Q: How can a small helical binder cover a site where greasy and aromatic side chains lie among polar and charged ones? The target is a multidrug transporter from Eubacteriales, possibly just one domain of it.

Target sequence: MNGQRFTKKDWTLFRNKISGWQEAYMDGLNKEYIELLSEDGNPSDKFWRLEKRIKEDRKKTGVQIRMSRSNLIYNIISLVNEGAIRFDDLEEFSDELKETVSAFVKK

Starting minibinder: HKSLEQQAAEALLEFFRLLVVIGGDDEGGEEQAREDAAWMLAWFLTLSEAEQREFIRRLRRIIRGLKAQ

In silico complex, binder last:
């Protein structure tokens, strides 16, 4: 019974924060796309580079996510490693969750 | 005598299986655990040998903690 290290509180926090995190991440991506389109160069080259970028970016957790409790840790690890959030954004989460995620964060 | 890759593969699969149990997700949970472990193993292989040894030690400690509760 007391074997859960990733509490219902951590899940609730994640559900409350995830939409804001994804919006901020996609805002950053949109700025990168605007920069790409503003470069000097052939319009067709920019069009196909943008299409390629969006195709790649839509696979990222900061853009598209599976919402389940079993994915909680995987999703957080992915968000940190993709740069959608910083490790410090996990301040309100349990110490057990933060310790677990820290093992998967690139140094 | 198991390689670091084999040790990590086993530990990662065990870890993600525990997450499925903790999350209460029964449908597709085994396939999900295997997929997540495979993705993390690919990441593991980009690490230096020293980093790989440290990761395995930390992951095994995390697994023991989850099971002891």
């Amino acid at each position: 019974m007391n074997g859960q290290r990733f509490t219902k509180k951590d899940w609730t926090l994640f559900r409350n924060k995830i939409s804001g995190w994804q919006e901020a991440y996609m805002d950053g991506l949109n700025k990168e796309y605007i920069e790409l389109l503003s470069e000097d160069g052939n319009p067709s080259d920019k069009f196909w580079r943008l299409e390629k970028r969006i195709k790649e970016d839509r696979k990222k957790t900061g853009v598209q996510i599976r919402m389940s409790r079993s994915n909680l840790i995987y999703n957080i690890i992915s968000l940190v490693n993709e740069g959608a959030i910083r490790f410090d954004d996990l301040e309100e989460f349990s110490d057990e969750l933060k310790e677990t995620v820290s093992a998967f964060v690139k140094k | 005598h198991k390689s670091l890759e084999q040790q990590a593969a086993e530990a990662l699969l065990e870890f993600f299986r525990l997450l499925v149990v903790i999350g209460g997700d029964d449908e597709g949970g085994e396939e999900q655990a295997r997929e997540d472990a495979a993705w993390m193993l690919a990441w593991f292989l980009t690490l230096s040998e020293a980093e790989q040894r440290e990761f395995i030690r930390r992951l095994r400690r995390i697994i023991r903690g989850l099971k002891a509760q």

A: It has to bury nonpolar surface without crowding it or leaving polar groups unpartnered. All structures and binding outcomes here are computed, and none is measured.

Q: In the binder's second helix, Trp39 rests against target Tyr74. Is Trp39→Ser likely to harm binding?

A: No, it is predicted to help greatly, and becomes the baseline. Ser39 touches Tyr74 and hydrogen-bonds to it, and binder Met40 now reaches that ring too. Removing the bulky indole probably lets the helix settle closer.

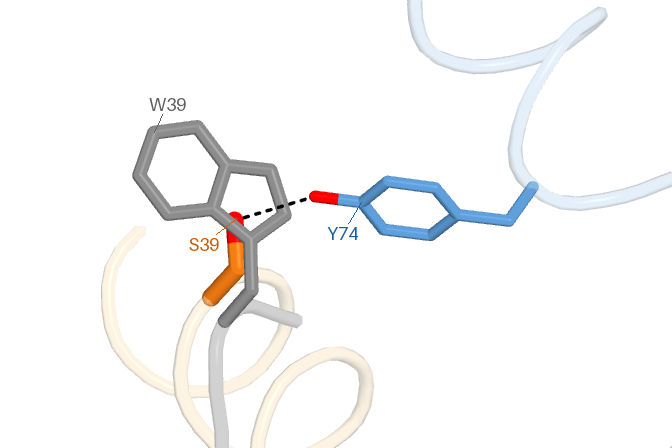
Trp39→Ser beside target Tyr74, with the old side chain gray, the new one orange and target residues blue. These views use one predicted model apiece and draw its polar contacts as dashes; some don't hold up in repeat predictions, and the text doesn't count them.

Q: The binder's last residue, Gln69, touches target Gly3 and Arg5, with a backbone hydrogen bond to Arg5 and another hydrogen bond to Glu96. Is Gln69→Ser better, worse or equivalent?

A: Equivalent in the predictions, so Gln69 stays. Serine only grazes target Gln4, suggesting that those terminal contacts contribute little.

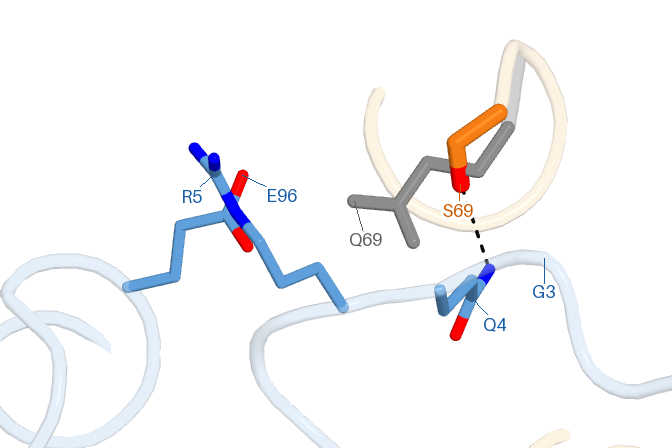
Gln69→Ser with target Gly3, Gln4, Arg5 and Glu96.

Q: Gln32, in the binder's second helix, hydrogen-bonds to target Ser70 and Asn71. Suppose I claim that Gln32→Met binds better. Do you agree?

A: Yes, it is predicted to bind better and is carried forward. Methionine lies against target Arg66, Ser70 and Asn71, while binder Glu35 gains a salt bridge to Arg66. Together these seem to outweigh the lost hydrogen bonds.

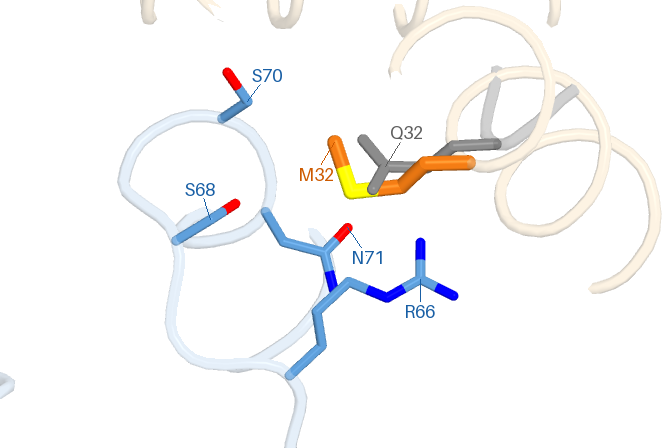
Gln32→Met with target Arg66, Ser70 and Asn71.

Q: Further along that helix, Trp43 leans on target Phe104. Is Trp43→Asn likely to be harmful?

A: Yes, likely very harmful. The variant cannot be placed reliably on the target. A small polar amide presumably cannot replace the indole's broad cover of Phe104.

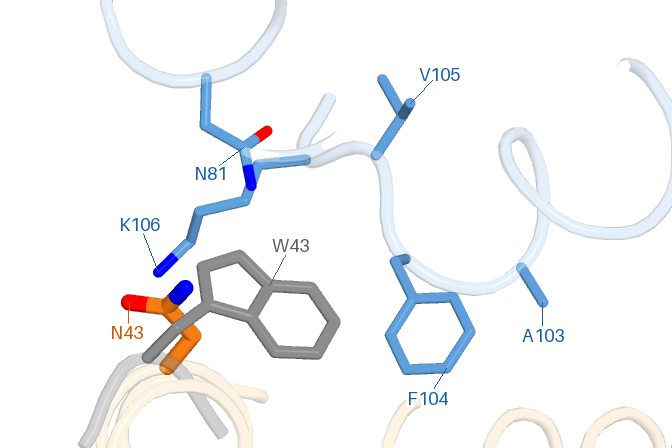
Trp43→Asn with target Ala103, Phe104 and Lys106.

Q: Binder Met40, also in helix two, touches target Tyr74, Ile77 and Phe104. How does Met40→Phe compare with the baseline?

A: It is modelled as far worse. The ring keeps Ile77 and Phe104 but trades Tyr74 for target Lys106. Binder Phe16 shifts from Tyr74 to Phe104, while binder Phe15 and Asp25 lose target Ile73 and Ser70, respectively. A rigid ring may disturb packing that flexible methionine accommodates.

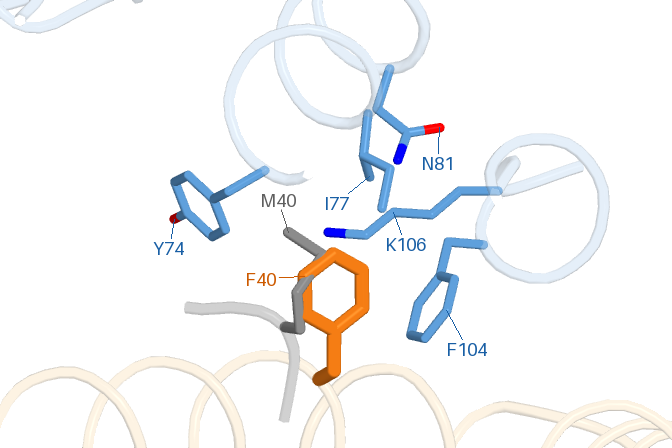
Met40→Phe with target Tyr74, Ile77, Phe104 and Lys106.

Q: Binder Ser39 hydrogen-bonds to target Tyr74. Would you agree that Ser39→Ala improves on it?

A: No, predicted binding is about equal, and serine stays. Alanine touches Tyr74 without the hydrogen bond, which suggests that small size is what counts here.

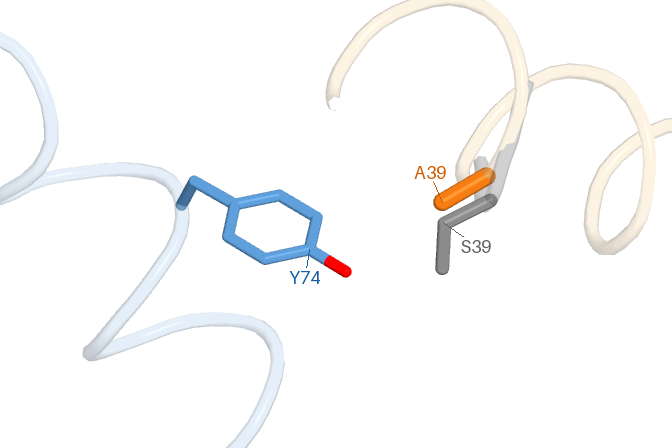
Ser39→Ala beside target Tyr74.

Q: Back at binder Trp43, against target Phe104, would Trp43→Leu hurt?

A: Yes, a large loss is expected. Leucine contacts target Lys106 instead, and binder Phe55 loses target Ala103. Being hydrophobic is apparently insufficient without tryptophan's reach and flat face.

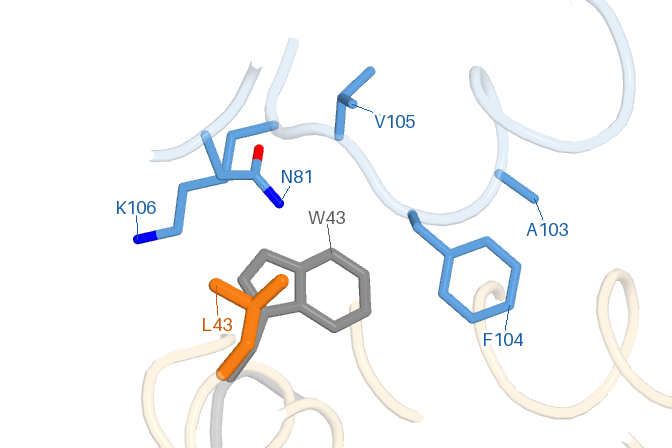
Trp43→Leu with target Ala103, Phe104 and Lys106.

Q: Leu19, in the binder's first helix, nestles against target Phe6 and Ile73. Is Leu19→Phe better, worse or equivalent?

A: Far worse, by prediction. Phenylalanine touches the same residues, so the contacts don't explain it. The larger ring may simply fit poorly.

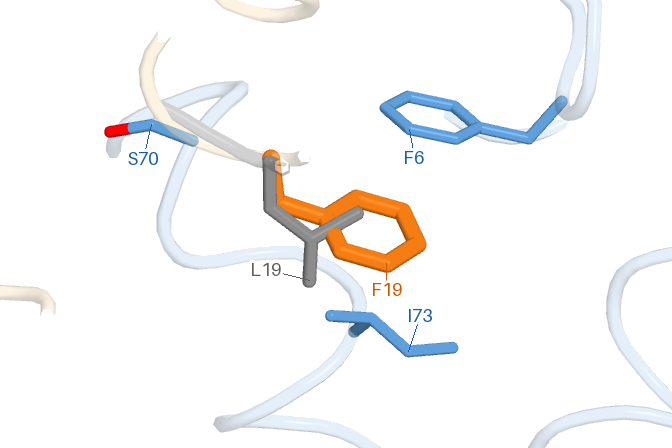
Leu19→Phe with target Phe6, Ser70 and Ile73.

Q: Arg58, in the binder's third helix, forms a salt bridge with target Glu99, hydrogen-bonds to Ser102 and touches Ala103. My claim is that Arg58→His binds better. Agree or disagree?

A: Disagree; computed binding is far worse. Only the Ala103 contact survives. Histidine is shorter and mostly uncharged, which probably costs it both polar partners.

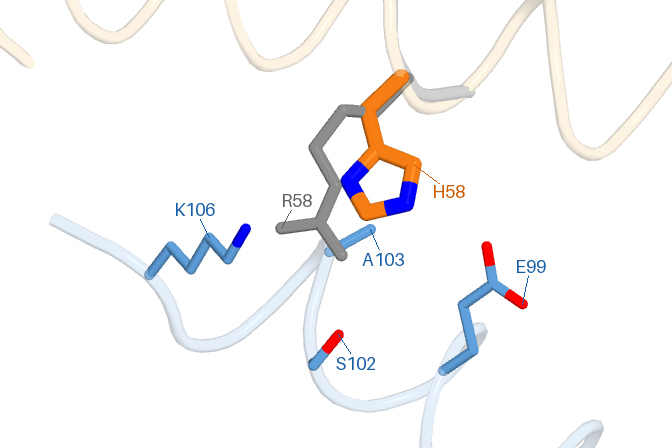
Arg58→His with target Glu99, Ser102 and Ala103.

Q: Binder Met32 lies along target Arg66, Ser70 and Asn71. Is Met32→Arg likely to do harm?

A: Yes, the predicted harm is large. The new arginine sits close to Arg66, and the like charges probably repel. Binder Glu35 loses its salt bridge, and binder Ser39 its hydrogen bond.

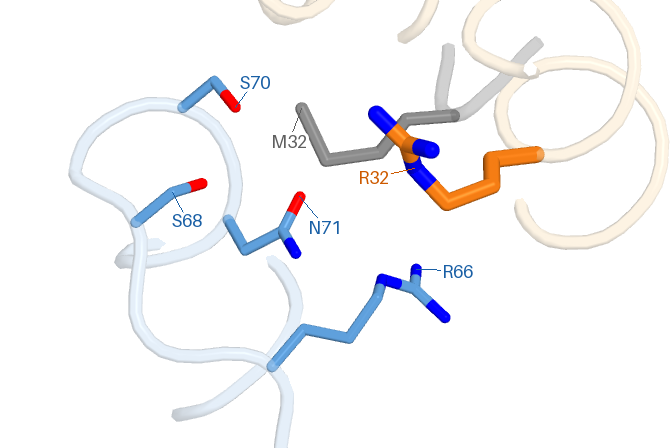
Met32→Arg with target Arg66, Ser70 and Asn71.

Q: Phe16, in the binder's first helix, meets target Tyr74. How would you rate Phe16→Val?

A: As a far worse binder in the predictions. Valine makes no lasting target contact, and binder Phe15, Met32 and Ser39 each lose an interaction. It seems too short to stand in for a ring against Tyr74.

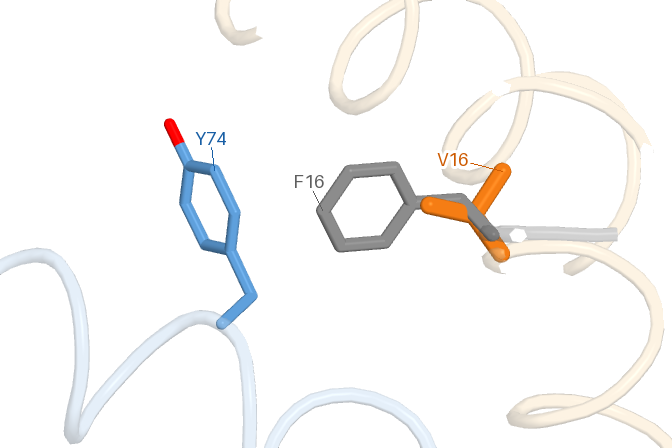
Phe16→Val beside target Tyr74.

Q: Leu19→Ala shrinks the binder side chain that touches target Phe6 and Ile73. I propose that it beats the baseline. Agreed?

A: No, it is expected to bind far worse. Alanine only brushes target Ser70, although binder Asp36 gains a hydrogen bond to target Asn71. With phenylalanine also disfavored, this spot appears to need leucine's intermediate size.

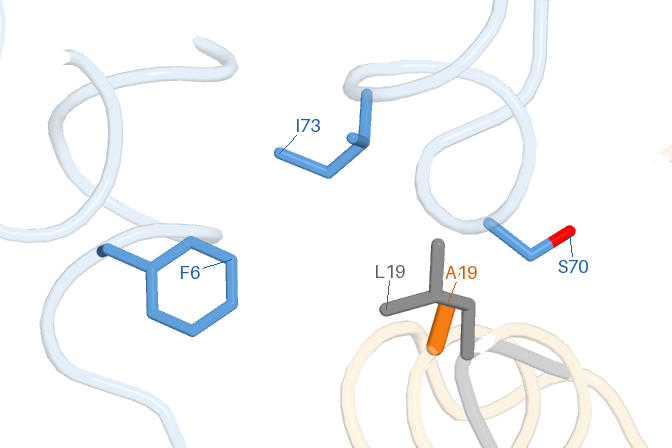
Leu19→Ala with target Phe6, Ser70 and Ile73.

Q: Binder Phe15, in helix one, sits among target Ile73, Thr100 and Phe104. Would Phe15→Tyr damage binding?

A: Yes, likely severely. No dependable bound arrangement emerges. The added hydroxyl may lack room or a partner in this largely nonpolar pocket.

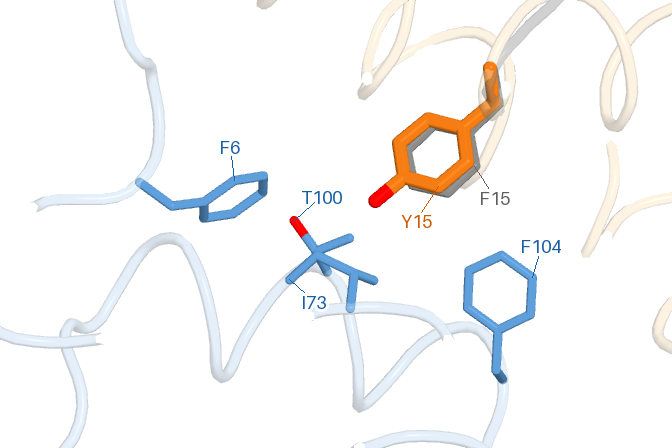
Phe15→Tyr laid onto the earlier design's pose, with target Phe6, Ile73, Thr100 and Phe104.

Q: Binder Arg58 engages target Glu99, Ser102 and Ala103. Is Arg58→Met better, worse or equivalent?

A: Far worse, as modelled. Methionine keeps only Ala103, and binder Met32 loses target Arg66, though binder Ile22 and Gln69 gain interactions with target Arg5. As with histidine, losing arginine's charged, hydrogen-bonding tip is the likely cause.

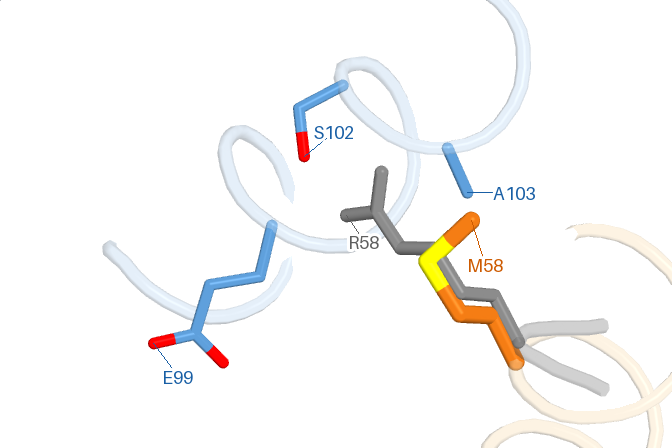
Arg58→Met with target Glu99, Ser102 and Ala103.

Q: Phe15→Thr replaces the binder's ring between target Ile73, Thr100 and Phe104. Is it fair to claim an improvement?

A: No, predicted binding is far worse, and the binder's placement is uncertain. Threonine probably leaves the pocket underfilled and, like tyrosine, brings a hydroxyl into it.

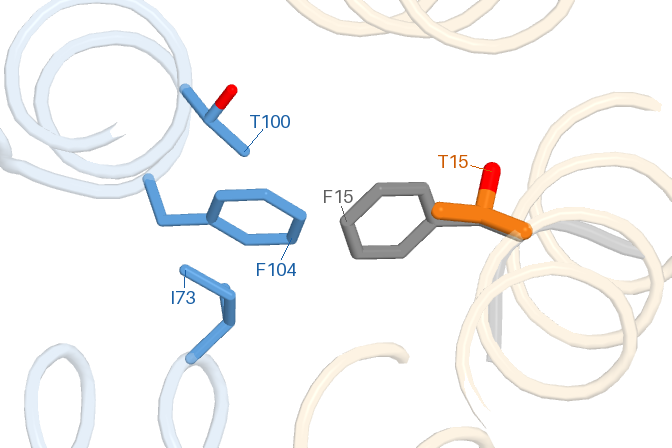
Phe15→Thr laid onto the earlier design's pose, with target Ile73, Thr100 and Phe104.

Q: Is Phe16→Met likely to be harmful, where the binder's ring meets target Tyr74?

A: Yes, likely very harmful. Methionine still reaches Tyr74, but binder Phe15 loses target Ile73, binder Met32 loses target Ser70, and binder Glu35 loses its salt bridge. Taken with valine, this suggests that the ring steadies the wider interface.

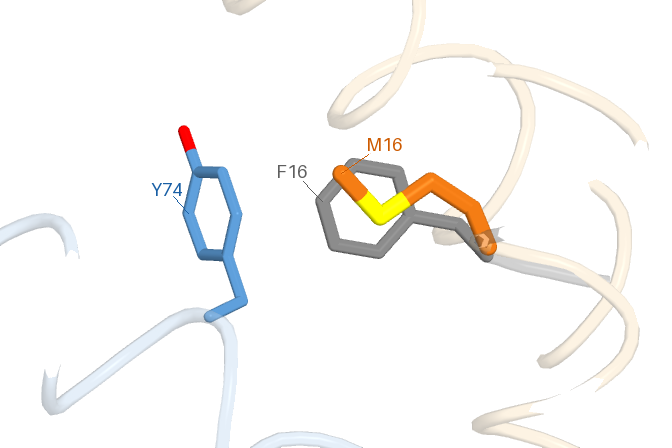
Phe16→Met beside target Tyr74.

Q: Leu47, in a binder loop, lightly brushes target Lys106. Where does Leu47→Arg rank?

A: Far below the baseline in predicted binding, with no trustworthy structure of the complex. Repulsion from Lys106 is plausible, though so slight a contact cannot settle the cause.

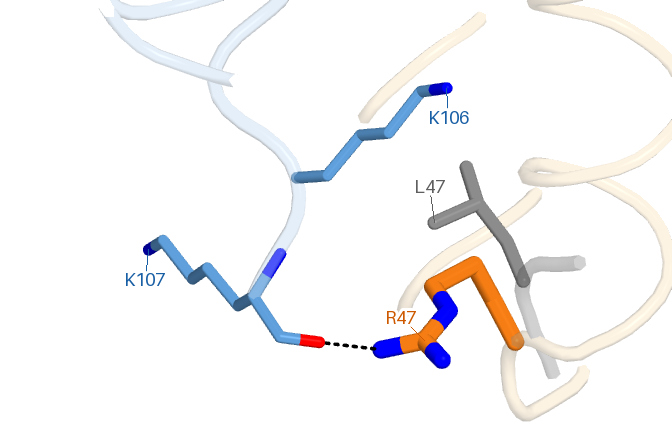
Leu47→Arg with target Lys106 and Lys107.

Q: Asp36, in the binder's second helix, lies against target Tyr74. Say I claim that Asp36→Asn binds better. Agree or disagree?

A: Agree, it is predicted to bind better and becomes the baseline. Asparagine keeps Tyr74 and hydrogen-bonds to target Asn71, although binder Glu35 loses its salt bridge. A neutral amide is probably easier to bury beside the ring than a carboxylate.

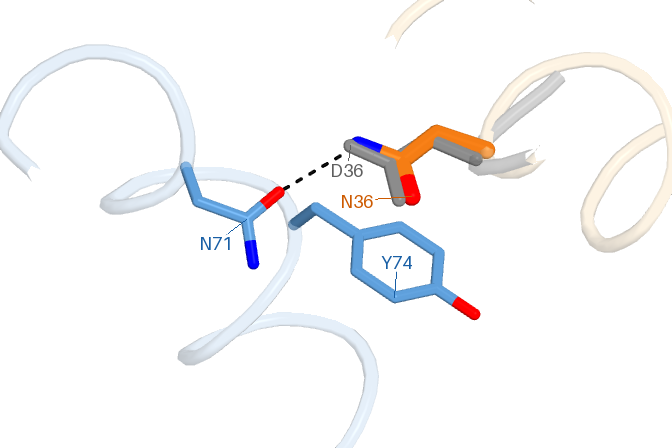
Asp36→Asn with target Asn71 and Tyr74.

Q: Ile62, in the binder's third helix, touches target Thr100. Is Ile62→Leu likely to hurt?

A: No, it is likely neutral, and isoleucine stays. Leucine keeps Thr100, while binder Leu66 loses target Phe6. Either branching pattern seems acceptable.

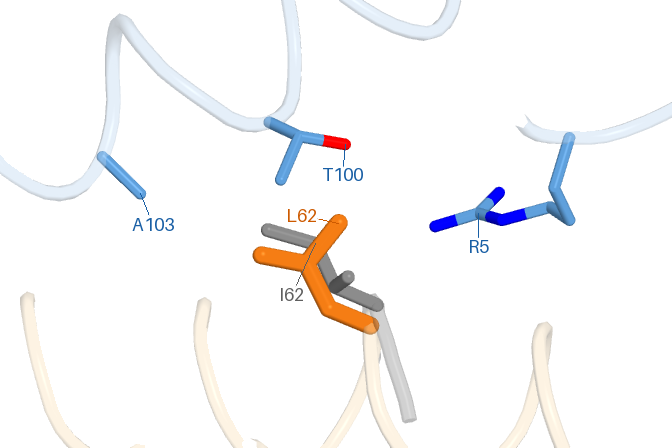
Ile62→Leu with target Arg5, Thr100 and Ala103.

Q: Which design is best overall?

A: Trp39→Ser + Gln32→Met + Asp36→Asn, which has a confidently modelled interface and is predicted to bind far better than the start.

Its sequence: HKSLEQQAAEALLEFFRLLVVIGGDDEGGEEMARENAASMLAWFLTLSEAEQREFIRRLRRIIRGLKAQ

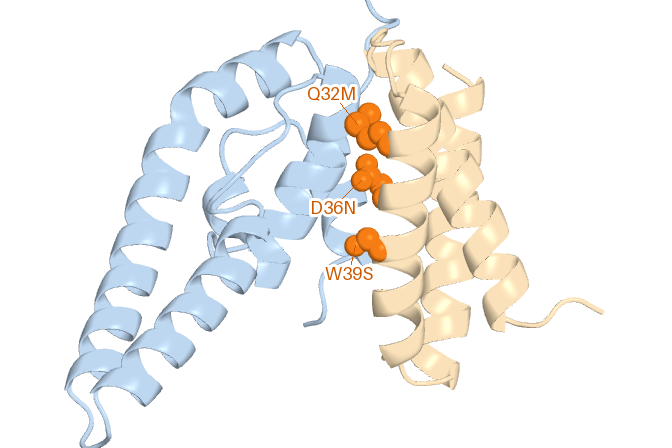
The final complex, with the target pale blue, the binder pale orange and side chains that differ from the start as orange spheres.

Q: What does this target want from a binder?

A: The predictions favor a closely fitted hydrophobic center. That means binder Phe15 among target Ile73, Thr100 and Phe104, binder Trp43 on Phe104, and binder Phe16 on target Tyr74. Alongside those rings, they favor medium-sized Leu19 and flexible Met40 in the binder.

Around that center, they favor a small side chain at binder position 39, a neutral amide at 36 and methionine at 32. Arginine is preferred at 58, where it hydrogen-bonds to target Ser102, although its salt bridge is absent from the final model. Binder positions 62 and 69 tolerate the edits tried.

They disfavor bulk at binder position 39, phenylalanine at 19 or 40, hydroxyls at 15, shrinking the central hydrophobic side chains, and positive charge near target Arg66 or, less certainly, Lys106.